Redesigning a minibinder against a CobQ/CobB/MinD/ParA domain protein

The target, a CobQ/CobB/MinD/ParA nucleotide binding domain-containing protein from Eubacteriales: MKLKKFIIIAGNYGSGKTEISLNLALAAAREGKRTMLLDMDIVNPYFRSSVKEEELEAEGIRVVKPCFANTTVDVPSLPAEIYSPFDLPLDRAIFDAGGDPVGASALGQLHEKFAAHESETEFLYIINAMRPMQGNSDEIIGMLREIEEASKVRVTGLVNNTNLAAQTAVETVIEGQRILEEVSAKTGIPQKGVAVREDLAVQAAGLLPGKEIFPVRIFLRPDWLDETE

The starting binder, 78 residues long: MTIKEEIEELEKKLYKVYKKILETYKESPEELKKLDDEEREEFEKIRFILLIKLRREFRKLDDKIFKLQIKQYQEKKR

The two are predicted to dock like this:
Amino acid sequence: MKLKKFIIIAGNYGSGKTEISLNLALAAAREGKRTMLLDMDIVNPYFRSSVKEEELEAEGIRVVKPCFANTTVDVPSLPAEIYSPFDLPLDRAIFDAGGDPVGASALGQLHEKFAAHESETEFLYIINAMRPMQGNSDEIIGMLREIEEASKVRVTGLVNNTNLAAQTAVETVIEGQRILEEVSAKTGIPQKGVAVREDLAVQAAGLLPGKEIFPVRIFLRPDWLDETE
Amino acid sequence: MTIKEEIEELEKKLYKVYKKILETYKESPEELKKLDDEEREEFEKIRFILLIKLRREFRKLDDKIFKLQIKQYQEKKR
Repeated sequence: MKLKKFIIIAGNYGSGKTEISLNLALAAAREGKRTMLLDMDIVNPYFRSSVKEEELEAEGIRVVKPCFANTTVDVPSLPAEIYSPFDLPLDRAIFDAGGDPVGASALGQLHEKFAAHESETEFLYIINAMRPMQGNSDEIIGMLREIEEASKVRVTGLVNNTNLAAQTAVETVIEGQRILEEVSAKTGIPQKGVAVREDLAVQAAGLLPGKEIFPVRIFLRPDWLDETE
Repeated sequence: MTIKEEIEELEKKLYKVYKKILETYKESPEELKKLDDEEREEFEKIRFILLIKLRREFRKLDDKIFKLQIKQYQEKKR
């Protein structure tokens, strides 16, 4: 699938946006692309663990994340390095936005840069129709519009990431696809792809002709998945 | 209570937490305009701590719902 230089990733809580960001960054780096991954969620950044950061850096990916050095501002701030992708010789920069308008508002610091680079920018909205507040098209559109308002950037593509993690069957993906099509029809935003666990990709491709299939690996495991009680 | 009913009850709690996150984020108390830099920084630190706490509660509820959804799905496949 052909992606643009600047990729903004957003989605509601539990949509899997960070998994998609990781998969896209690793795929780009393994194709030899000079890749930067930026964690834009100043309230609860997902890249606080050094283990995942080290793995990405071993693949040649530059990781930028919020810093907790206080100045006169009230919260952890995004480092000046978030502006660097627009002036560096990069092939790909992935901006992992927060999962709500709070997280997306931090992205708004860059809205003039994204506007100046509109033809090189994609804003992908990640949907998991099995999650709360993502179960119907009106709920999805409501959050999508709040994120657009907070970030000052328009969503340009939808991604079906409907799943039940390890329990995902291809029928789960197909059920999510129906909702994705409703969102696309109501908003006019085109669907960019279907993210599906690698072992389901061939089956999903057969059942969703004409859709772009993104095989994904699961890097982030919820702690409770390993509990027996 | 059925698994479906339990999920619905948890979803109601989840929605309430979400609305509180938005309200906390959008809050712009007039007292903030009167504060000096140190006072404003302290106020925003308290708001930030509250946002983290609310996001953690949201995640706990979402995880419980997901766990129940998996159980429900497994029962349907049997």

Two binder helices lie across a site that mixes the target's nonpolar Val43, Val102, Pro132 and Met133 with its aromatic Tyr13 and charged Asp100 and Arg131. All structures and binding effects here come from computation, not experiment.

Trial 1. Problem: On helix 2, Phe58 touches the target's Tyr13 and Met133, Phe66 its Arg131, Leu164, Ala165 and Trp224, and Ile70 its Gln167 and Trp224. Would Phe58 to Met, Phe66 to Ala and Ile70 to Phe make the binder hold more firmly? Solution: No, less firmly, by prediction. Phe70 keeps both partners, but Met58 retains only Tyr13 and Ala66 only Trp224. Lost aromatic coverage is a likely cause, though no change is tested alone. The starting design remains the current lead.

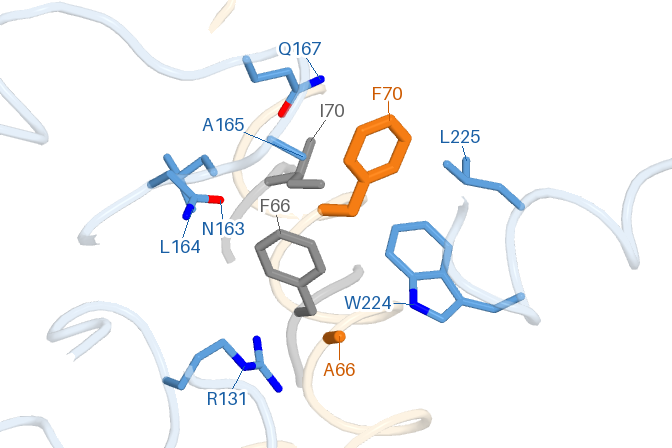
Ile70 to Phe and Phe66 to Ala, with old side chains gray, new ones orange, and target residues including Arg131, Leu164, Gln167 and Trp224 blue. Throughout, dashed lines are the polar contacts of just the one model drawn; a bond that most other predictions lack is treated as absent in the text.

Trial 2. Problem: Lys67 on helix 2 rests against target Trp224. Is Lys67 to Val beneficial, detrimental or neutral? Solution: Neutral, as modelled. Valine meets the same tryptophan, perhaps standing in for lysine's hydrocarbon stem. Lys67 stays.

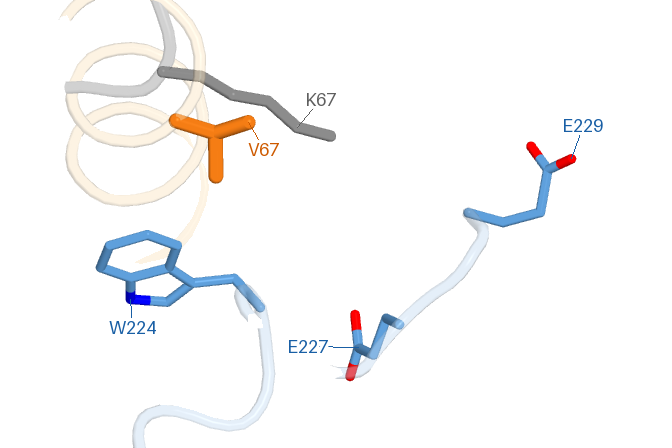
Lys67 to Val, with target Trp224, Glu227 and Glu229.

Trial 3. Problem: Ile21 on helix 1 only grazes target Tyr13, Asp100 and Val102. In what direction, if any, does Ile21 to Tyr move binding? Solution: Upward, the prediction says. Tyr21 lies against Asp100 and Val102 and hydrogen-bonds to Asp100. Its longer reach and hydroxyl probably turn a loose approach into a specific fit. This design becomes the current lead.

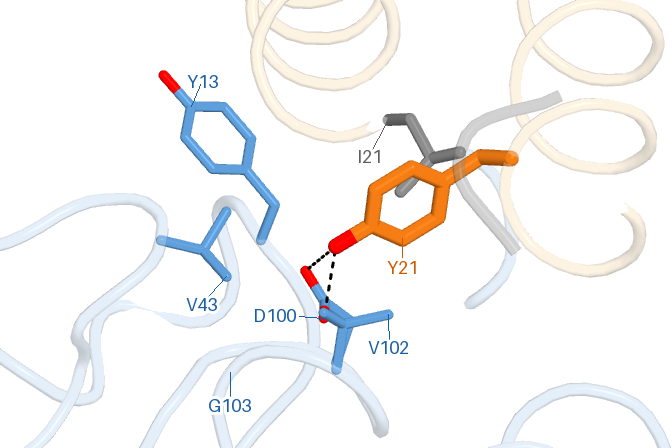
Ile21 to Tyr, with target Tyr13, Asp100 and Val102.

Trial 4. Problem: Pro29 on helix 1 has no lasting target contact, while Arg55 on helix 2 touches target Tyr13 and Val43 and forms a salt bridge with Asp100. Should we worry that Pro29 to Leu and Arg55 to Phe might wreck binding? Solution: No, they are expected to enhance it, and both carry forward. Phe55 meets target Tyr13, Val43 and Asn44, while Leu29 finds no partner. An uncharged residue may suit this partly nonpolar spot, or removing proline may steady the helix; the trial cannot separate these.

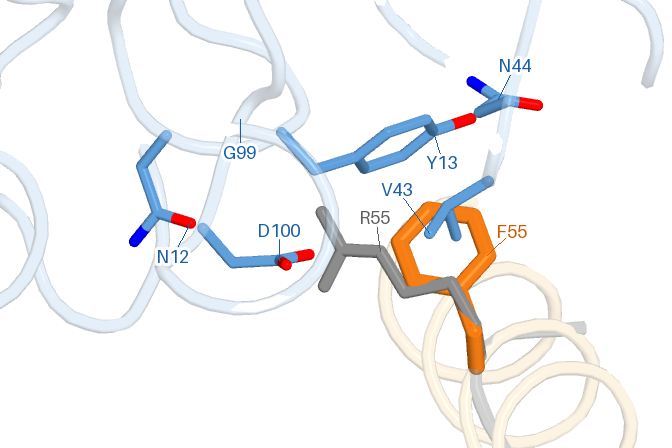
Arg55 to Phe, with target Tyr13, Val43, Asn44 and Asp100.

Trial 5. Problem: On helix 1, Glu11 brushes target Pro132 and Tyr21 engages Asp100 and Val102; on helix 2, Tyr73 touches target Leu164 and Gln167. Do Glu11 to Gln, Tyr21 to Leu and Tyr73 to Phe leave binding better or worse? Solution: Far worse, as computed, so none is kept. Phe73 preserves its contacts, but Gln11 and Leu21 make no stable ones. Losing Tyr21's ring and hydrogen bond is the likeliest cause.

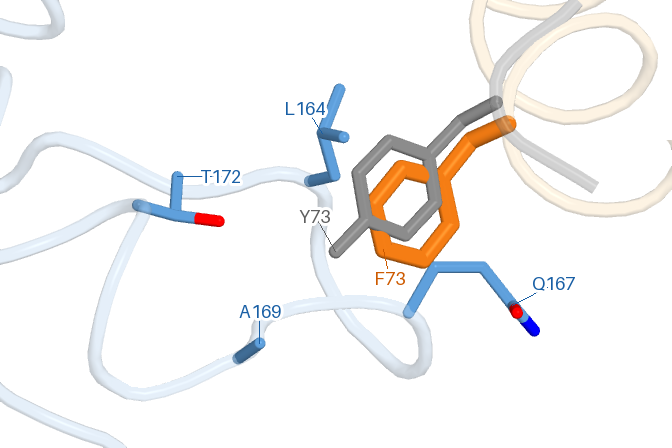
Tyr73 to Phe, with target Leu164 and Gln167.

Trial 6. Problem: Tyr15 on helix 1 lies against target Met133 and Glu139, hydrogen-bonding to the former's backbone and to the latter. Would ordering Tyr15 to Arg give us a better binder? Solution: No, an equivalent one is predicted. Arg15 forms a salt bridge with Glu139, which may offset the lost tyrosine contacts. Tyr15 stays.

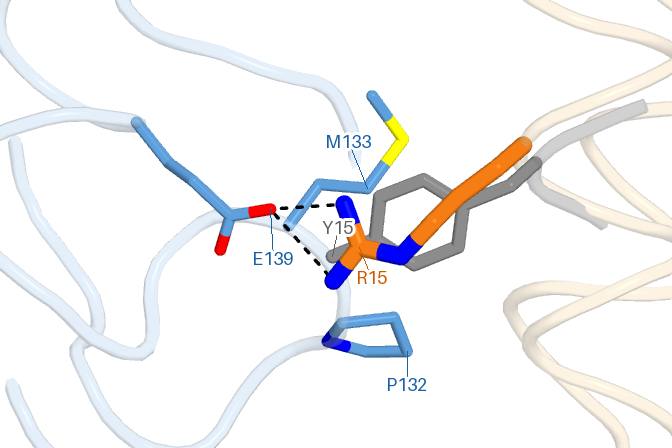
Tyr15 to Arg, with target Pro132, Met133 and Glu139.

Trial 7. Problem: Tyr18 on helix 1 touches the target's Asp100, Met133 and Met143; on helix 2, Phe55 touches its Tyr13, Val43 and Asn44, and Lys67 its Trp224. With Tyr18 to Met, Phe55 to Ser and Lys67 to Met, would the binder hold more firmly? Solution: No, the modelled grip is about as before. Met18 keeps both target methionines, Met67 keeps Trp224, and Ser55 hydrogen-bonds to Asp100. That bond may compensate for lost ring contacts, although opposing effects could hide within the trio. The current lead stands.

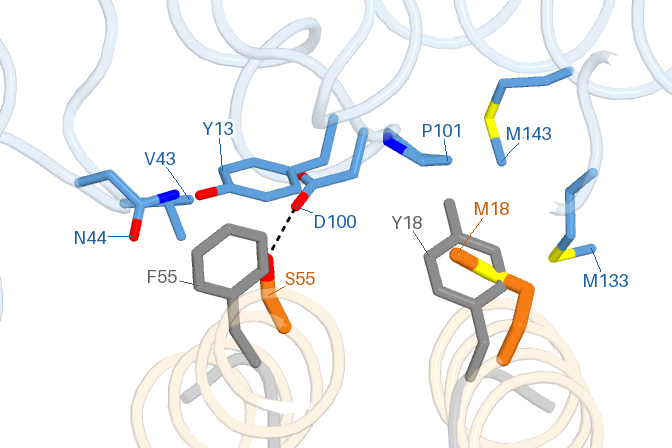
Tyr18 to Met and Phe55 to Ser, with target Tyr13, Asp100, Met133 and Met143.

Trial 8. Problem: Lys60 on helix 2 has no regular partner on the target. Which label fits Lys60 to Arg: beneficial, detrimental or neutral? Solution: The prediction is neutral. Arginine keeps the charge and likewise finds no partner, so presumably little alters. Lys60 remains.

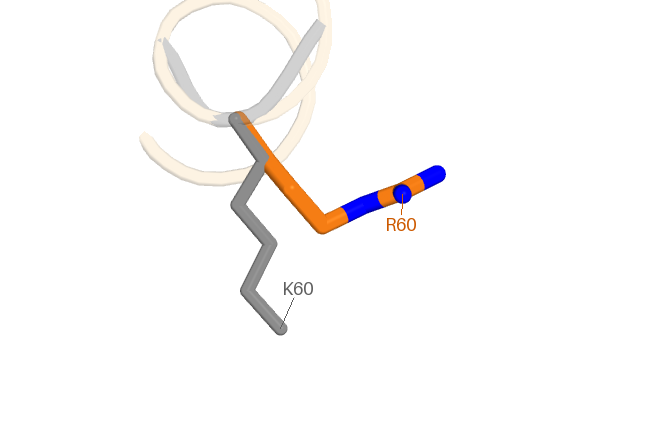
Lys60 to Arg, with no target residue near enough to draw.

Trial 9. Problem: On helix 1, Tyr15 engages the target's Met133 and Glu139, and Tyr21 its Asp100 and Val102; Lys45 on helix 2 touches its Val75. Which way, if any, do Tyr15 to Val, Tyr21 to Ile and Lys45 to Tyr move binding? Solution: Steeply downward, by computation, and all are dropped. Val15 merely skims Met133, Tyr45 skims target Asp74, and Ile21 loses steady contact. Both tyrosines' hydrogen bonds vanish. Undoing trial 3 probably contributes, but the other changes may share the blame.

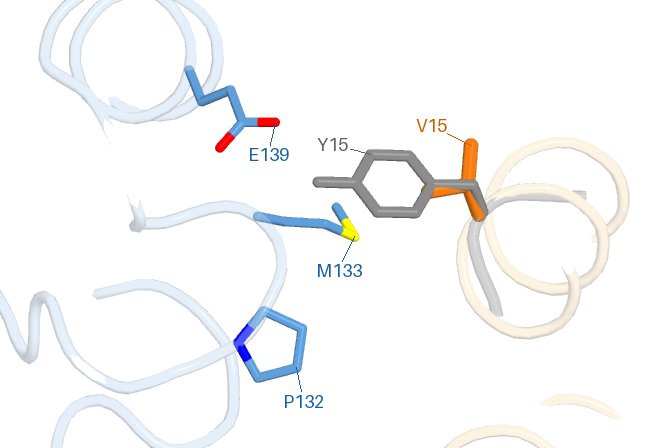
Tyr15 to Val, with target Pro132, Met133 and Glu139.

Trial 10. Problem: On helix 2, Phe48 covers target Ile42, Val75 and Pro76. The binder's Asp62 touches target Tyr13 and holds Arg131 by a salt bridge and a backbone hydrogen bond, while its Gln69 hydrogen-bonds to target Arg131 and the Met130 backbone. Should we fear for binding with Phe48 to Leu, Asp62 to Asn and Gln69 to Tyr? Solution: No, it is predicted to improve, and all three enter the current lead. Leu48 keeps Ile42 and Val75. Asn62 keeps Tyr13 and hydrogen-bonds to Arg131, and both Asn62 and Tyr69 now press against target Pro132. Enclosing that nonpolar ring may help, though no single change can take the credit.

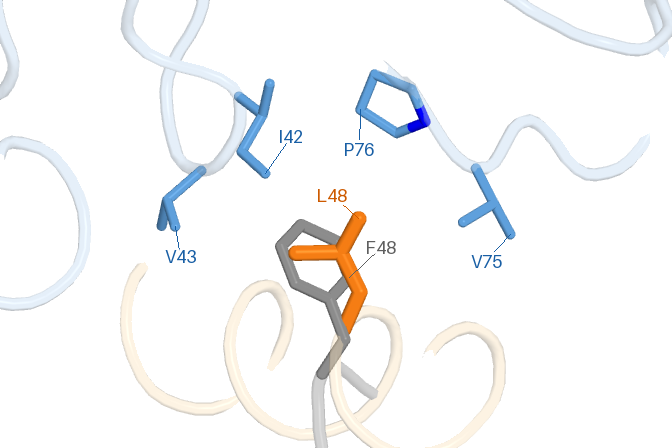
Phe48 to Leu, with target Ile42, Val43, Val75 and Pro76.

Trial 11. Problem: Lys26 on helix 1 makes no persistent target contact in the current lead. Does Lys26 to Tyr leave binding better or worse? Solution: Neither; computed binding looks about equal. Tyr26 just brushes target Pro101, probably too lightly to matter, and is not adopted.

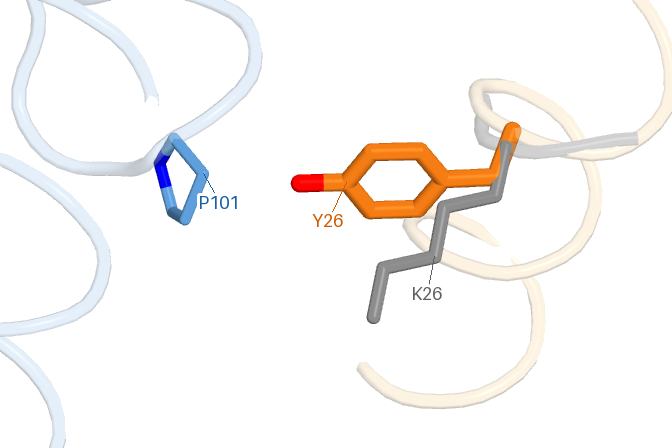
Lys26 to Tyr, with target Pro101.

Trial 12. Problem: Gln74 on helix 2 touches and hydrogen-bonds to target Gln167, while the binder's Lys26 and terminal Arg78 lack steady partners. Would Lys26 to Tyr, Gln74 to Ile and Arg78 to Gln give a better binder? Solution: No, an equivalent one, as modelled. Tyr26 again grazes target Pro101, Gln78 stays free, and Ile74 meets Gln167 without the hydrogen bond, suggesting that bond contributes little. None carries forward.

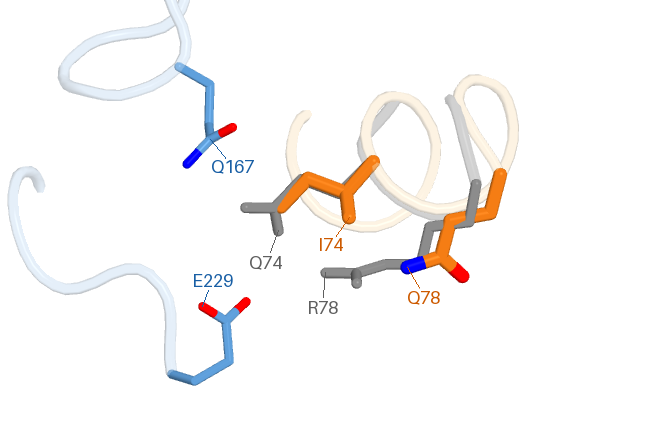
Gln74 to Ile and Arg78 to Gln, with target Gln167 and Glu229.

Trial 13. Problem: Arg59 on helix 2 leans on target Tyr13 and hydrogen-bonds to Asn44. Would Arg59 to Lys make the binder hold more firmly? Solution: No, it is expected to hold about as firmly. Lys59 keeps Tyr13 but loses the bond, which therefore seems dispensable. Arg59 stays.

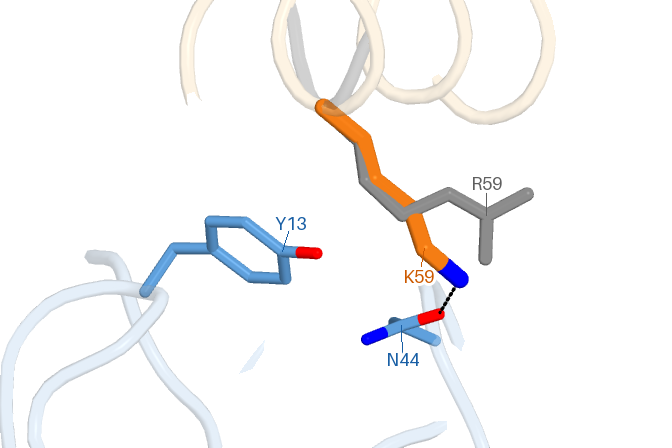
Arg59 to Lys, with target Tyr13 and Asn44.

Trial 14. Problem: Tyr15 on helix 1 now touches target Met133 and hydrogen-bonds only to Glu139. In this setting, is Tyr15 to Arg beneficial, detrimental or neutral? Solution: Neutral again, by prediction. Arg15 pairs with Glu139's negative charge, apparently a fair trade for the hydrogen bond. The current lead is unchanged.

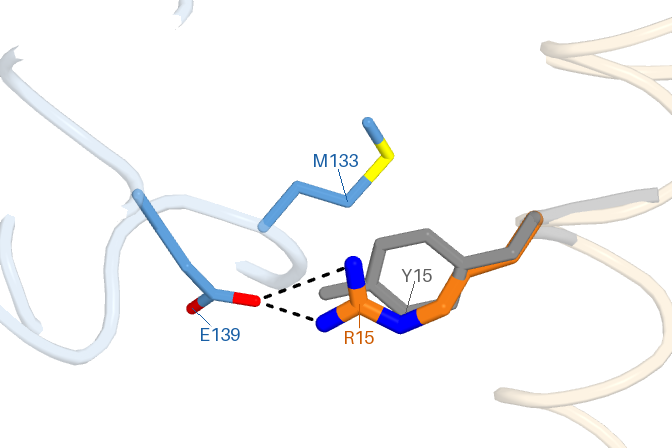
Tyr15 to Arg, with target Met133 and Glu139.

Trial 15. Problem: Ile52 on helix 2 sits against target Val43 and Pro76. In what direction, if any, does Ile52 to Val move binding? Solution: Predicted binding stays put. The shorter valine scarcely reaches Val43 and loses Pro76; the contacts do not clearly explain why this costs so little. Ile52 remains.

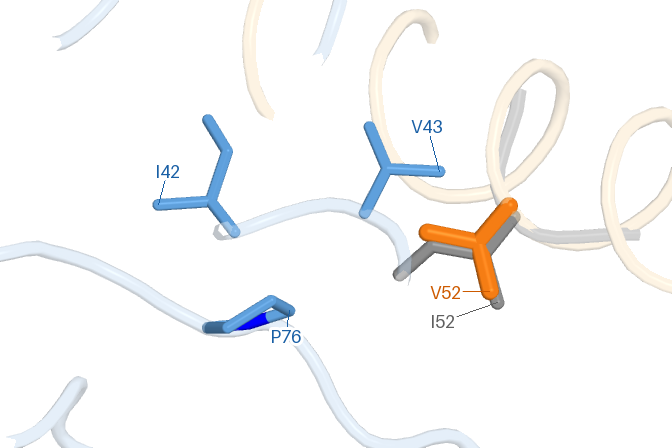
Ile52 to Val, with target Ile42, Val43 and Pro76.

Trial 16. Problem: Lys67 on helix 2 now hydrogen-bonds to the backbone of target Glu227. Should we worry about Lys67 to Glu? Solution: No, it seems to leave modelled binding alone. Glu67 makes no lasting contact, so the bond near the target's chain end probably matters little. Lys67 is retained.

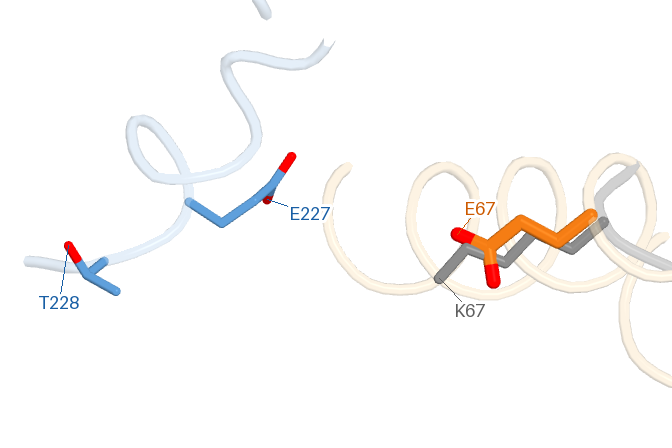
Lys67 to Glu, with target Glu227 and Thr228.

The best design comes from trial 10 and is predicted to be far better than the start. It carries Ile21 to Tyr, Pro29 to Leu, Phe48 to Leu, Arg55 to Phe, Asp62 to Asn and Gln69 to Tyr.

Its sequence: MTIKEEIEELEKKLYKVYKKYLETYKESLEELKKLDDEEREEFEKIRLILLIKLFREFRKLNDKIFKLYIKQYQEKKR

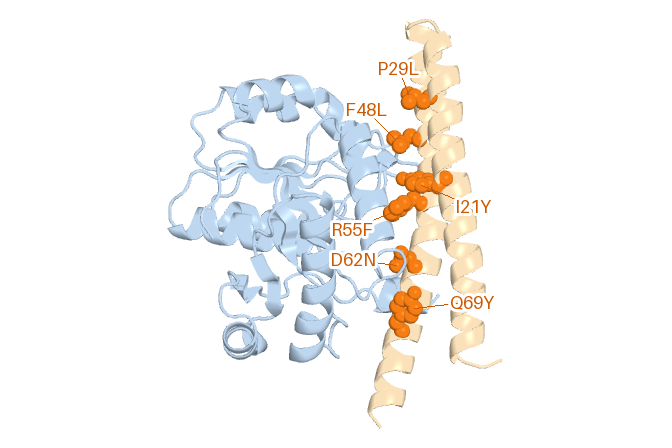
The final complex, with the target pale blue, the binder pale orange and side chains that differ from the start as orange spheres.

What does this target want? The predictions most clearly favor tyrosine at binder position 21, reaching target Asp100 and Val102. On evidence from grouped changes, they also favor an uncharged residue at binder position 55 near target Tyr13, leucine at 48 against target Ile42 and Val75, and asparagine at 62 with tyrosine at 69 around target Pro132. Binder position 15 accepts tyrosine or arginine as a partner for target Glu139, while positions 26, 52, 59, 60, 67, 74 and 78 tolerate the changes tried. The predictions argue against leucine or isoleucine at 21 and, less certainly, against giving up both the binder's Phe58 and Phe66, whose rings cover target Tyr13, Met133, Arg131 and Leu164.